# Fitting a Four-Helix Minibinder to a Helix-Turn-Helix Regulator

The target is a helix-turn-helix transcriptional regulator from Enterobacter, a member of a broad family of DNA-binding proteins. The binder is a minibinder of 92 residues.

Target sequence: MAIIDPSELVVLSKYFPGLTDNKLAIFLLFGYGLTKKEIAADLEINERTVTRALNDMVEQYGISNPDMLRVIAGNKLKLILLSYLIRR

Starting design: SNEELKKLLEKIVEKLDEVFDALFNGGSEELAEKIDELKEALREYAEKDGGYDDEKKVELLQEMKEVAESGLSKNEIFVEVGKIILKYVAQQ

Structures and outcomes alike are computed here: each ranking reflects a predicted interface score, not an affinity anyone measured.

## How the starting design sat

The binder is a bundle of four helices. In the starting model, its helix 1 ran along the target's K78, L81 and L82 through L16, with V13, F20 and F24 alongside and D17 forming a salt bridge with K78. Helices 2 and 3 covered the target's Y84 and L85: L38 and L42 packed against L85, L60 reached L81 and Y84, and K57 hydrogen-bonded to the backbone of L85 and R87. Helix 4 crossed to the target's other side, where F78 met G31 and Y32, and L86 met L12 and L77. Each mutant below was built on the best design so far and compared with it.

## The rim and the Y84–L85 face

The first mutant combined F24M, D49E and Q92K, and its predicted affinity was about unchanged, so the starting design stayed the best so far. On helix 1, M24 still packed on the target's G74, as F24 had. In the loop, E49 touched R88 but lost the salt bridge D49 had made, and K92 lost Q92's hydrogen bond to R87. These rim contacts were probably worth little to the score.

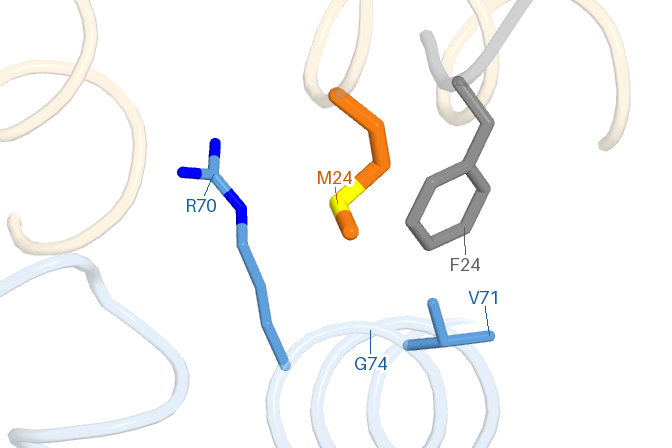
F24M on the binder, near target residues R70, V71 and G74, with the old side chain gray, the new one orange and the target's residues blue. Only one of the repeated predictions is pictured each time, with dashes for its possible hydrogen bonds; a bond that most other predictions lack is treated as absent in the text.

The mutant L42A, M64R, Y88F was a far poorer predicted binder, and none of it was kept. L42 had packed on the target's L85, M64 on L81 and Y88 on Y84. The model gave no trustworthy placement for the mutant, so its new contacts cannot be read. Shrinking a leucine and putting a charge on a greasy surface are both plausible causes, but the group doesn't separate them.

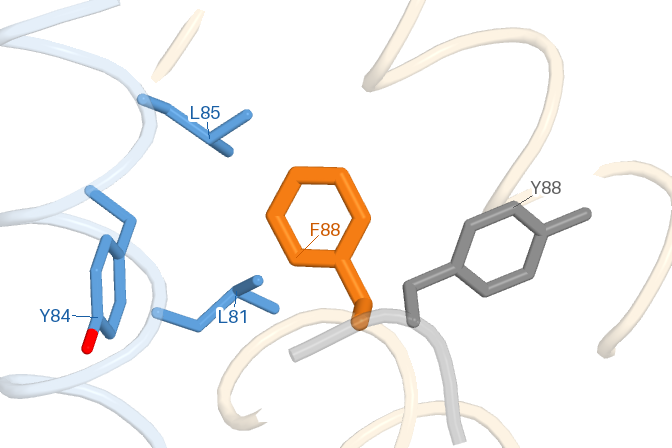
Y88F on the binder, near target residues L81, Y84 and L85.

Y88F was then tested alone, and it ranked level with the best design so far, which did not change. F88 packed on the target's Y84 just as Y88 had. The two side chains differ only by a hydroxyl, which seems to matter little here. The large loss in the previous mutant therefore probably involved L42A, M64R or both.

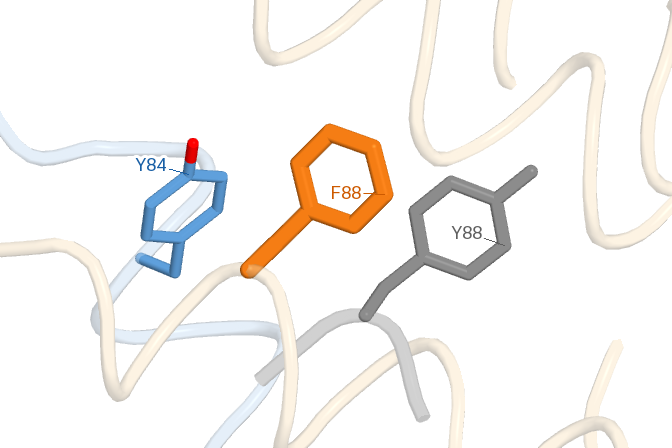
Y88F alone, beside target residue Y84.

L16V, N75T and F78Y together left the score about where it was, and the best design so far stood. V16 kept K78 and L82 but lost L81. T75, near the start of helix 4, had no steady contact. Y78 still packed on G31 and Y32 and added a hydrogen bond to the backbone of G31. Elsewhere Y52 gained contacts with L85 and R88, while K57 and M64 each lost one. Gains and losses may simply have offset each other.

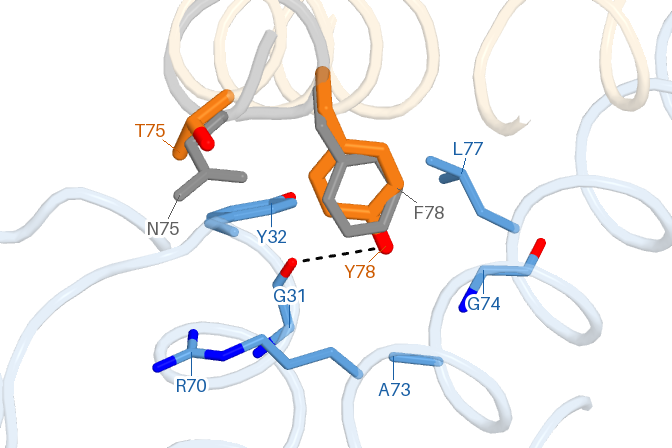
F78Y and N75T on the binder, near target residues G31, Y32, R70, A73, G74 and L77.

## Helix 4 and helix 1 around L77 and K78

The mutant F78P, L86F was superior by the score and became the best design so far. P78 kept only a slight touch on the target's Y32, where F78 had packed on G31 and Y32. F86 held L12 and L77, as L86 had, and also reached L28 and Y32. The larger aromatic side chain probably helped by covering more of this greasy patch, though the pair was not split to prove it.

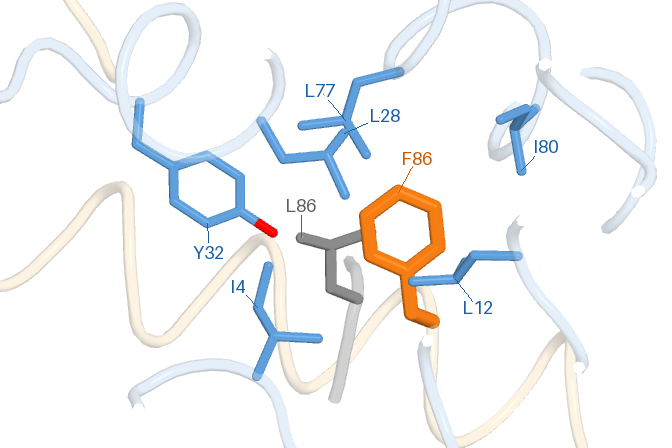
L86F on the binder, near target residues I4, L12, L28, Y32, L77 and I80.

With L16D, L61A and K83Y, predicted affinity decreased sharply, and the mutations were dropped. L16 had packed on K78, L81 and L82, L61 on L85, and K83 on I3. The model again found no reliable placement, so the new contacts are unknown. An acidic group facing L81 and L82 is a likely problem, even with K78 nearby, but the other two changes may share the blame.

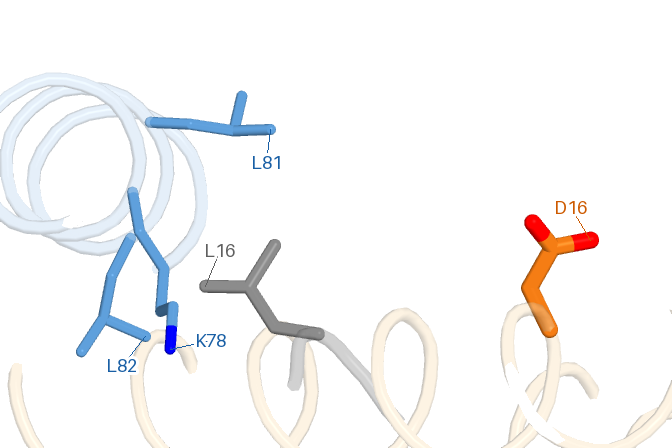
L16D laid onto the earlier design's pose, near target residues K78, L81 and L82.

N75R, made alone, ranked about equal to the best design so far, which was retained. N75 had no steady contact; R75 formed a salt bridge with the target's E38, a sensible match of charges. Q92's hydrogen bond to R87 disappeared at the same time, which may have cancelled some of the benefit.

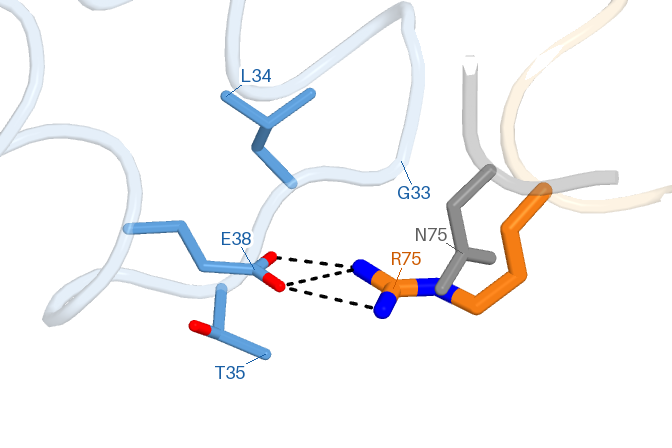
N75R on the binder, near target residues G33, L34, T35 and E38.

The mutant L16F, F24Y, N75Q was a poorer predicted binder and was not carried forward. F16 touched the same K78, L81 and L82 as L16. Y24 lost F24's packing on Y32, and Q75 was as idle as N75. Contacts by V13, M64 and V79 also vanished, so the bulkier F16 may have disturbed the packing around it, though the three mutations cannot be told apart.

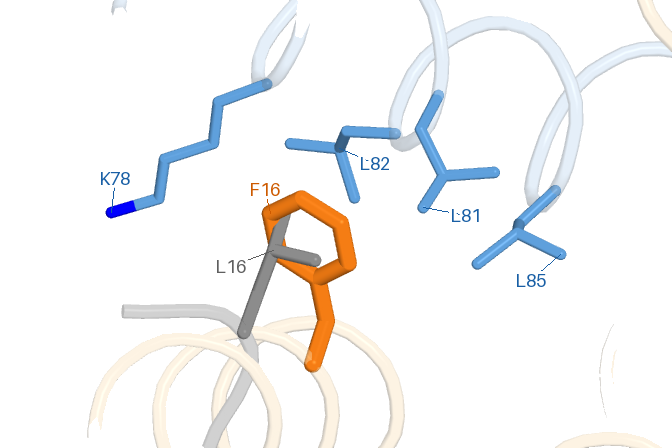
L16F on the binder, near target residues K78, L81, L82 and L85.

L9F, F20I and F86W together ranked lower than the best design so far, which kept its place. F9 still packed on I86. I20 lost L81 but gained G74. W86 kept L12 and L77 and picked up I80, but lost L28 and Y32. Tryptophan may be too large to sit as phenylalanine did, although L9F or F20I could also have contributed.

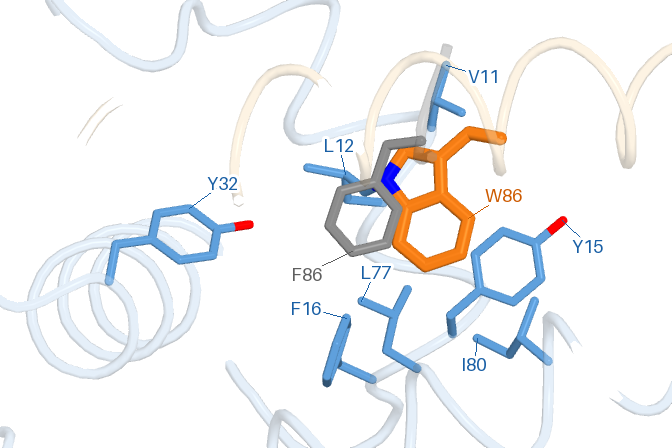
F86W on the binder, near target residues V11, L12, Y15, F16, Y32, L77 and I80.

N75R returned in combination with V79I, and the score hardly moved, leaving the best design so far in place. R75 again paired with E38. I79 kept V79's packing on I3 and Y32 and added L34. D49 and Q92 gained polar contacts too, with R88 and Y15. The contacts alone would suggest an improvement, and they don't explain why none appeared.

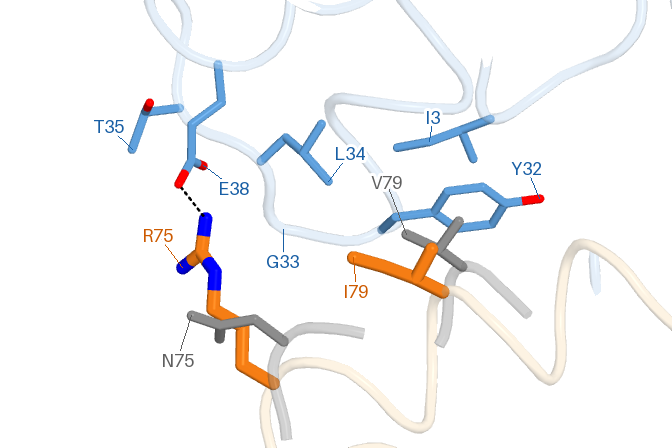
V79I and N75R on the binder, near target residues I3, Y32, G33, L34, T35 and E38.

## Helices 2 and 3 against L81–R88

The mutant L38I, L60N, K83F fell far below the best design so far and was set aside. L38 had packed on the target's L85, L60 on L81 and Y84, and K83 on I3. No reliable pose came out, so only the lost starting points are known. Polar N60 facing L81 and Y84 is a reasonable suspect, but not a proven one.

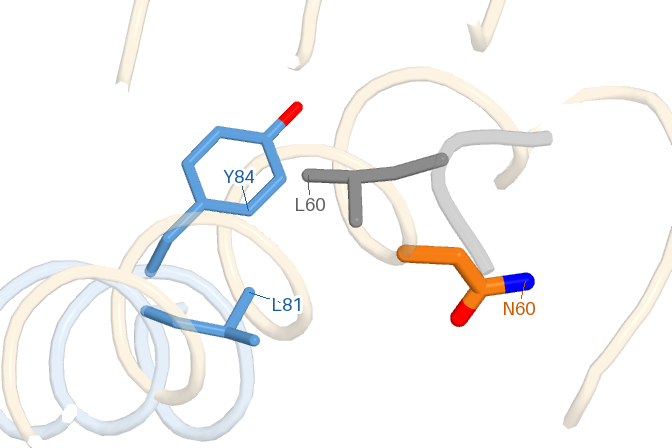
L60N laid onto the earlier design's pose, near target residues L81 and Y84.

D49F, K57Y and N75K together made a poorer predicted binder, and the design was left as it was. F49 only brushed R88, as D49 had. K75 formed a salt bridge with E38. Y57 still packed on L85 but lost K57's packing on R87 and its hydrogen bonds to the backbone of L85 and R87. Those lost bonds may account for part of the decline.

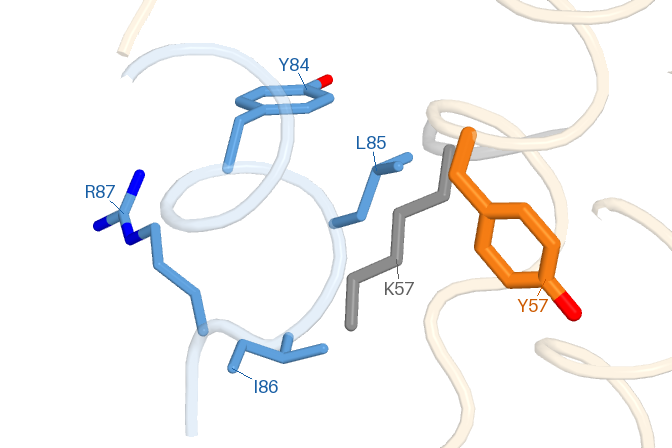
K57Y on the binder, near target residues Y84, L85, I86 and R87.

K39M produced no real change in predicted affinity, and K39 stayed. Neither side chain on helix 2 had a steady target contact. A salt bridge between D49 and the target's R88 appeared elsewhere, without visible effect on the ranking. The position probably lies outside the working interface.

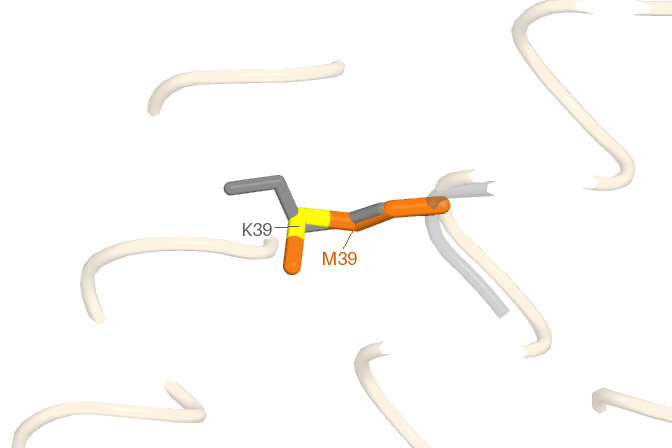
K39M on the binder, with no target residue close enough to be drawn.

## Helix 4 across I3, Y32 and L77, and K57 opposite

The mutant N75R, P78Y, V79I ranked far higher and became the best design so far. R75 paired with E38 and packed on L34. Y78 packed on Y32 and L77, where P78 had only grazed Y32, and I79 kept I3 and Y32. K83 now formed a salt bridge with the target's E8 and a hydrogen bond to the backbone of I3. Since N75R with V79I had been neutral, adding P78Y to them seems to have made the difference, probably through its aromatic packing; whether it would do so alone is untested.

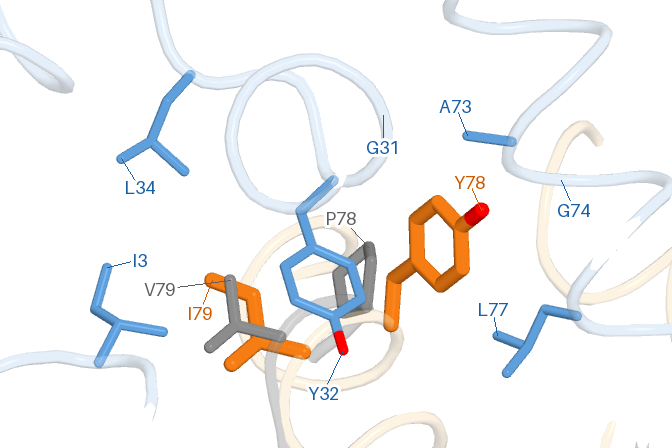
V79I and P78Y on the binder, near target residues I3, G31, Y32, L34, A73, G74 and L77.

K57Y, now alone, caused a large drop in predicted affinity, so K57 was kept. Y57 packed on Y84 and L85 and hydrogen-bonded to the backbone of Y84 and R87, whereas K57 had bonded to that of L85 and R87. Packing by L38, M64 and R75 was lost, while Y78 and I79 gained contacts. This mixed picture doesn't explain so large a loss.

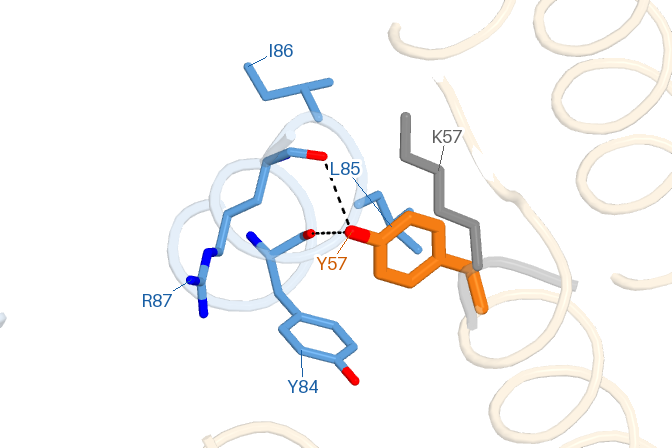
K57Y alone on the binder, near target residues Y84, L85, I86 and R87.

With R75P, G82A and F86D, the mutant was far inferior by the score, and all three were discarded. P75 lost the salt bridge with E38. A82 packed on L77. D86 found polar partners in the target's K14 and Y15 but gave up L77. Replacing an aromatic with a charge in a greasy patch probably hurt, though R75P may have added to the damage.

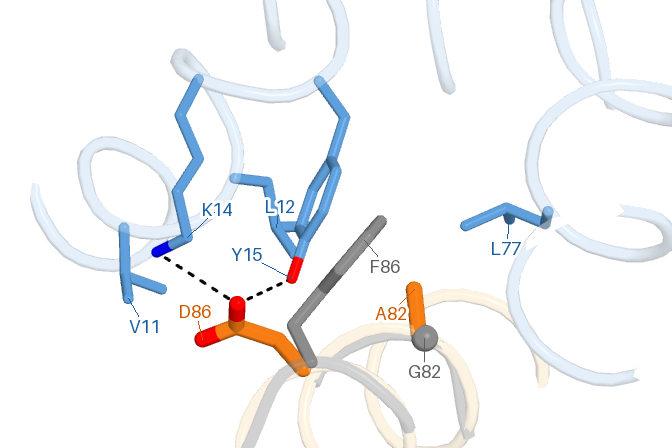
F86D and G82A, with the old binder laid onto the new pose, near target residues V11, L12, K14, Y15 and L77.

G82A by itself was a better predicted binder, and it was carried forward as the best design so far. G82, with no side chain to offer, had only grazed the target's Y32 and L77; A82 packed on both. R75 also gained a hydrogen bond to the backbone of G33. The added methyl group likely filled a small space.

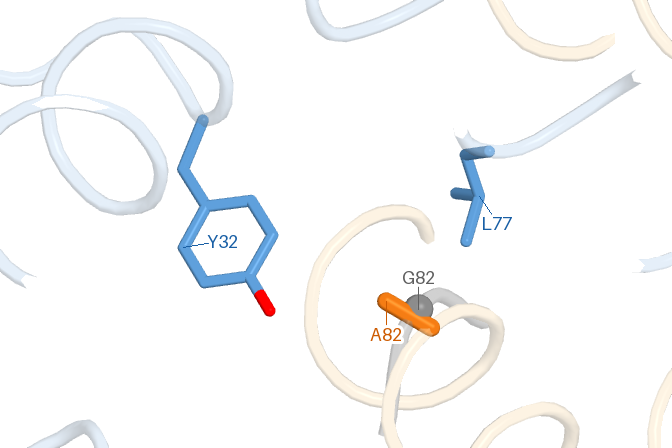
G82A on the binder, near target residues Y32 and L77.

L9R ranked about the same, and L9 remained. L9 had only lightly touched the target's I86, and R9 had no steady contact at all. K57 gained a hydrogen bond to the backbone of L85 while Y52 lost one. With so little contact to begin with, there was probably little to lose.

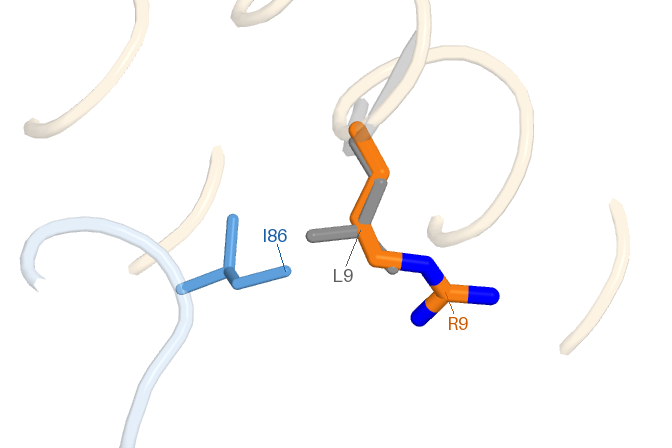
L9R on the binder, near target residue I86.

F86L, which put back the starting residue, was a far poorer predicted binder and was rejected. F86 had packed on E8, L12, L28 and L77; L86 kept L12 and L77, moved onto I80, and lost E8 and L28. Leucine is smaller and not aromatic, which probably left part of the patch uncovered.

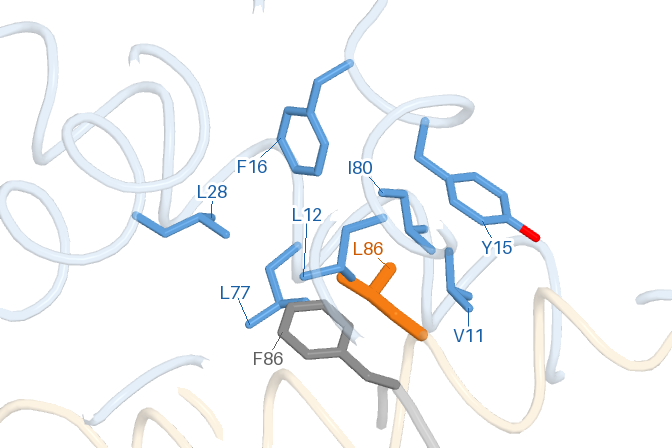
F86L on the binder, near target residues V11, L12, Y15, F16, L28, L77 and I80.

The best design overall was therefore the one completed by G82A. It differs from the start by N75R, F78Y, V79I, G82A and L86F, and it ranked far higher than the start.

Final design: SNEELKKLLEKIVEKLDEVFDALFNGGSEELAEKIDELKEALREYAEKDGGYDDEKKVELLQEMKEVAESGLSKREIYIEVAKIIFKYVAQQ

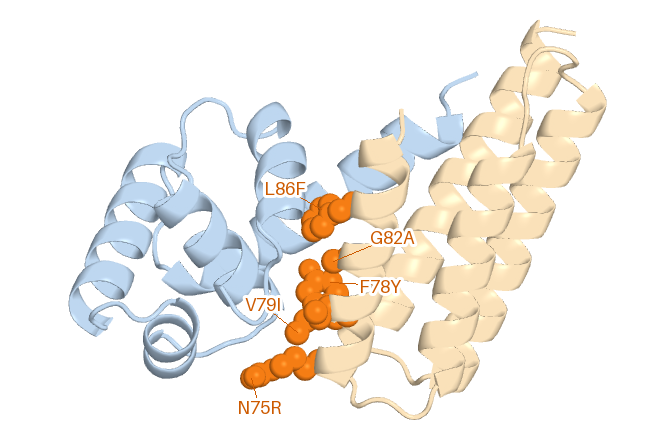
The whole final complex, with the target pale blue, the binder pale orange and the side chains that differ from the start shown as orange spheres.

## What this target wants from a binder

The predictions favor a greasy helix 4 laid across the target's L12, L28, Y32 and L77. Position 86 wants phenylalanine: leucine alone was far worse, and tryptophan and aspartate both sat in losing groups. Position 82 favors a small alanine over glycine. Tyrosine at 78 looks valuable alongside R75 and I79, though in the earlier background it was neutral in a group. Arginine at 75 suits E38, but that salt bridge brought no gain by itself.

On helix 3, the predictions favor keeping lysine at 57, since tyrosine lost there alone and in company. Facing L81, L82 and L85, they favor greasy side chains at 16, 42, 60 and 64. Valine at 16 was tolerated, while charged, polar or shrunken replacements at these positions appeared only in groups that fell badly, so the individual blame remains open. Keeping lysine at 83 is prudent for the same reason, as both aromatic swaps there came in failing groups.

Positions 9 and 39 tolerated single changes, and Y88 could lose its hydroxyl. The main things to avoid are charges in the greasy patches and the assumption that one more contact must mean a better predicted binder.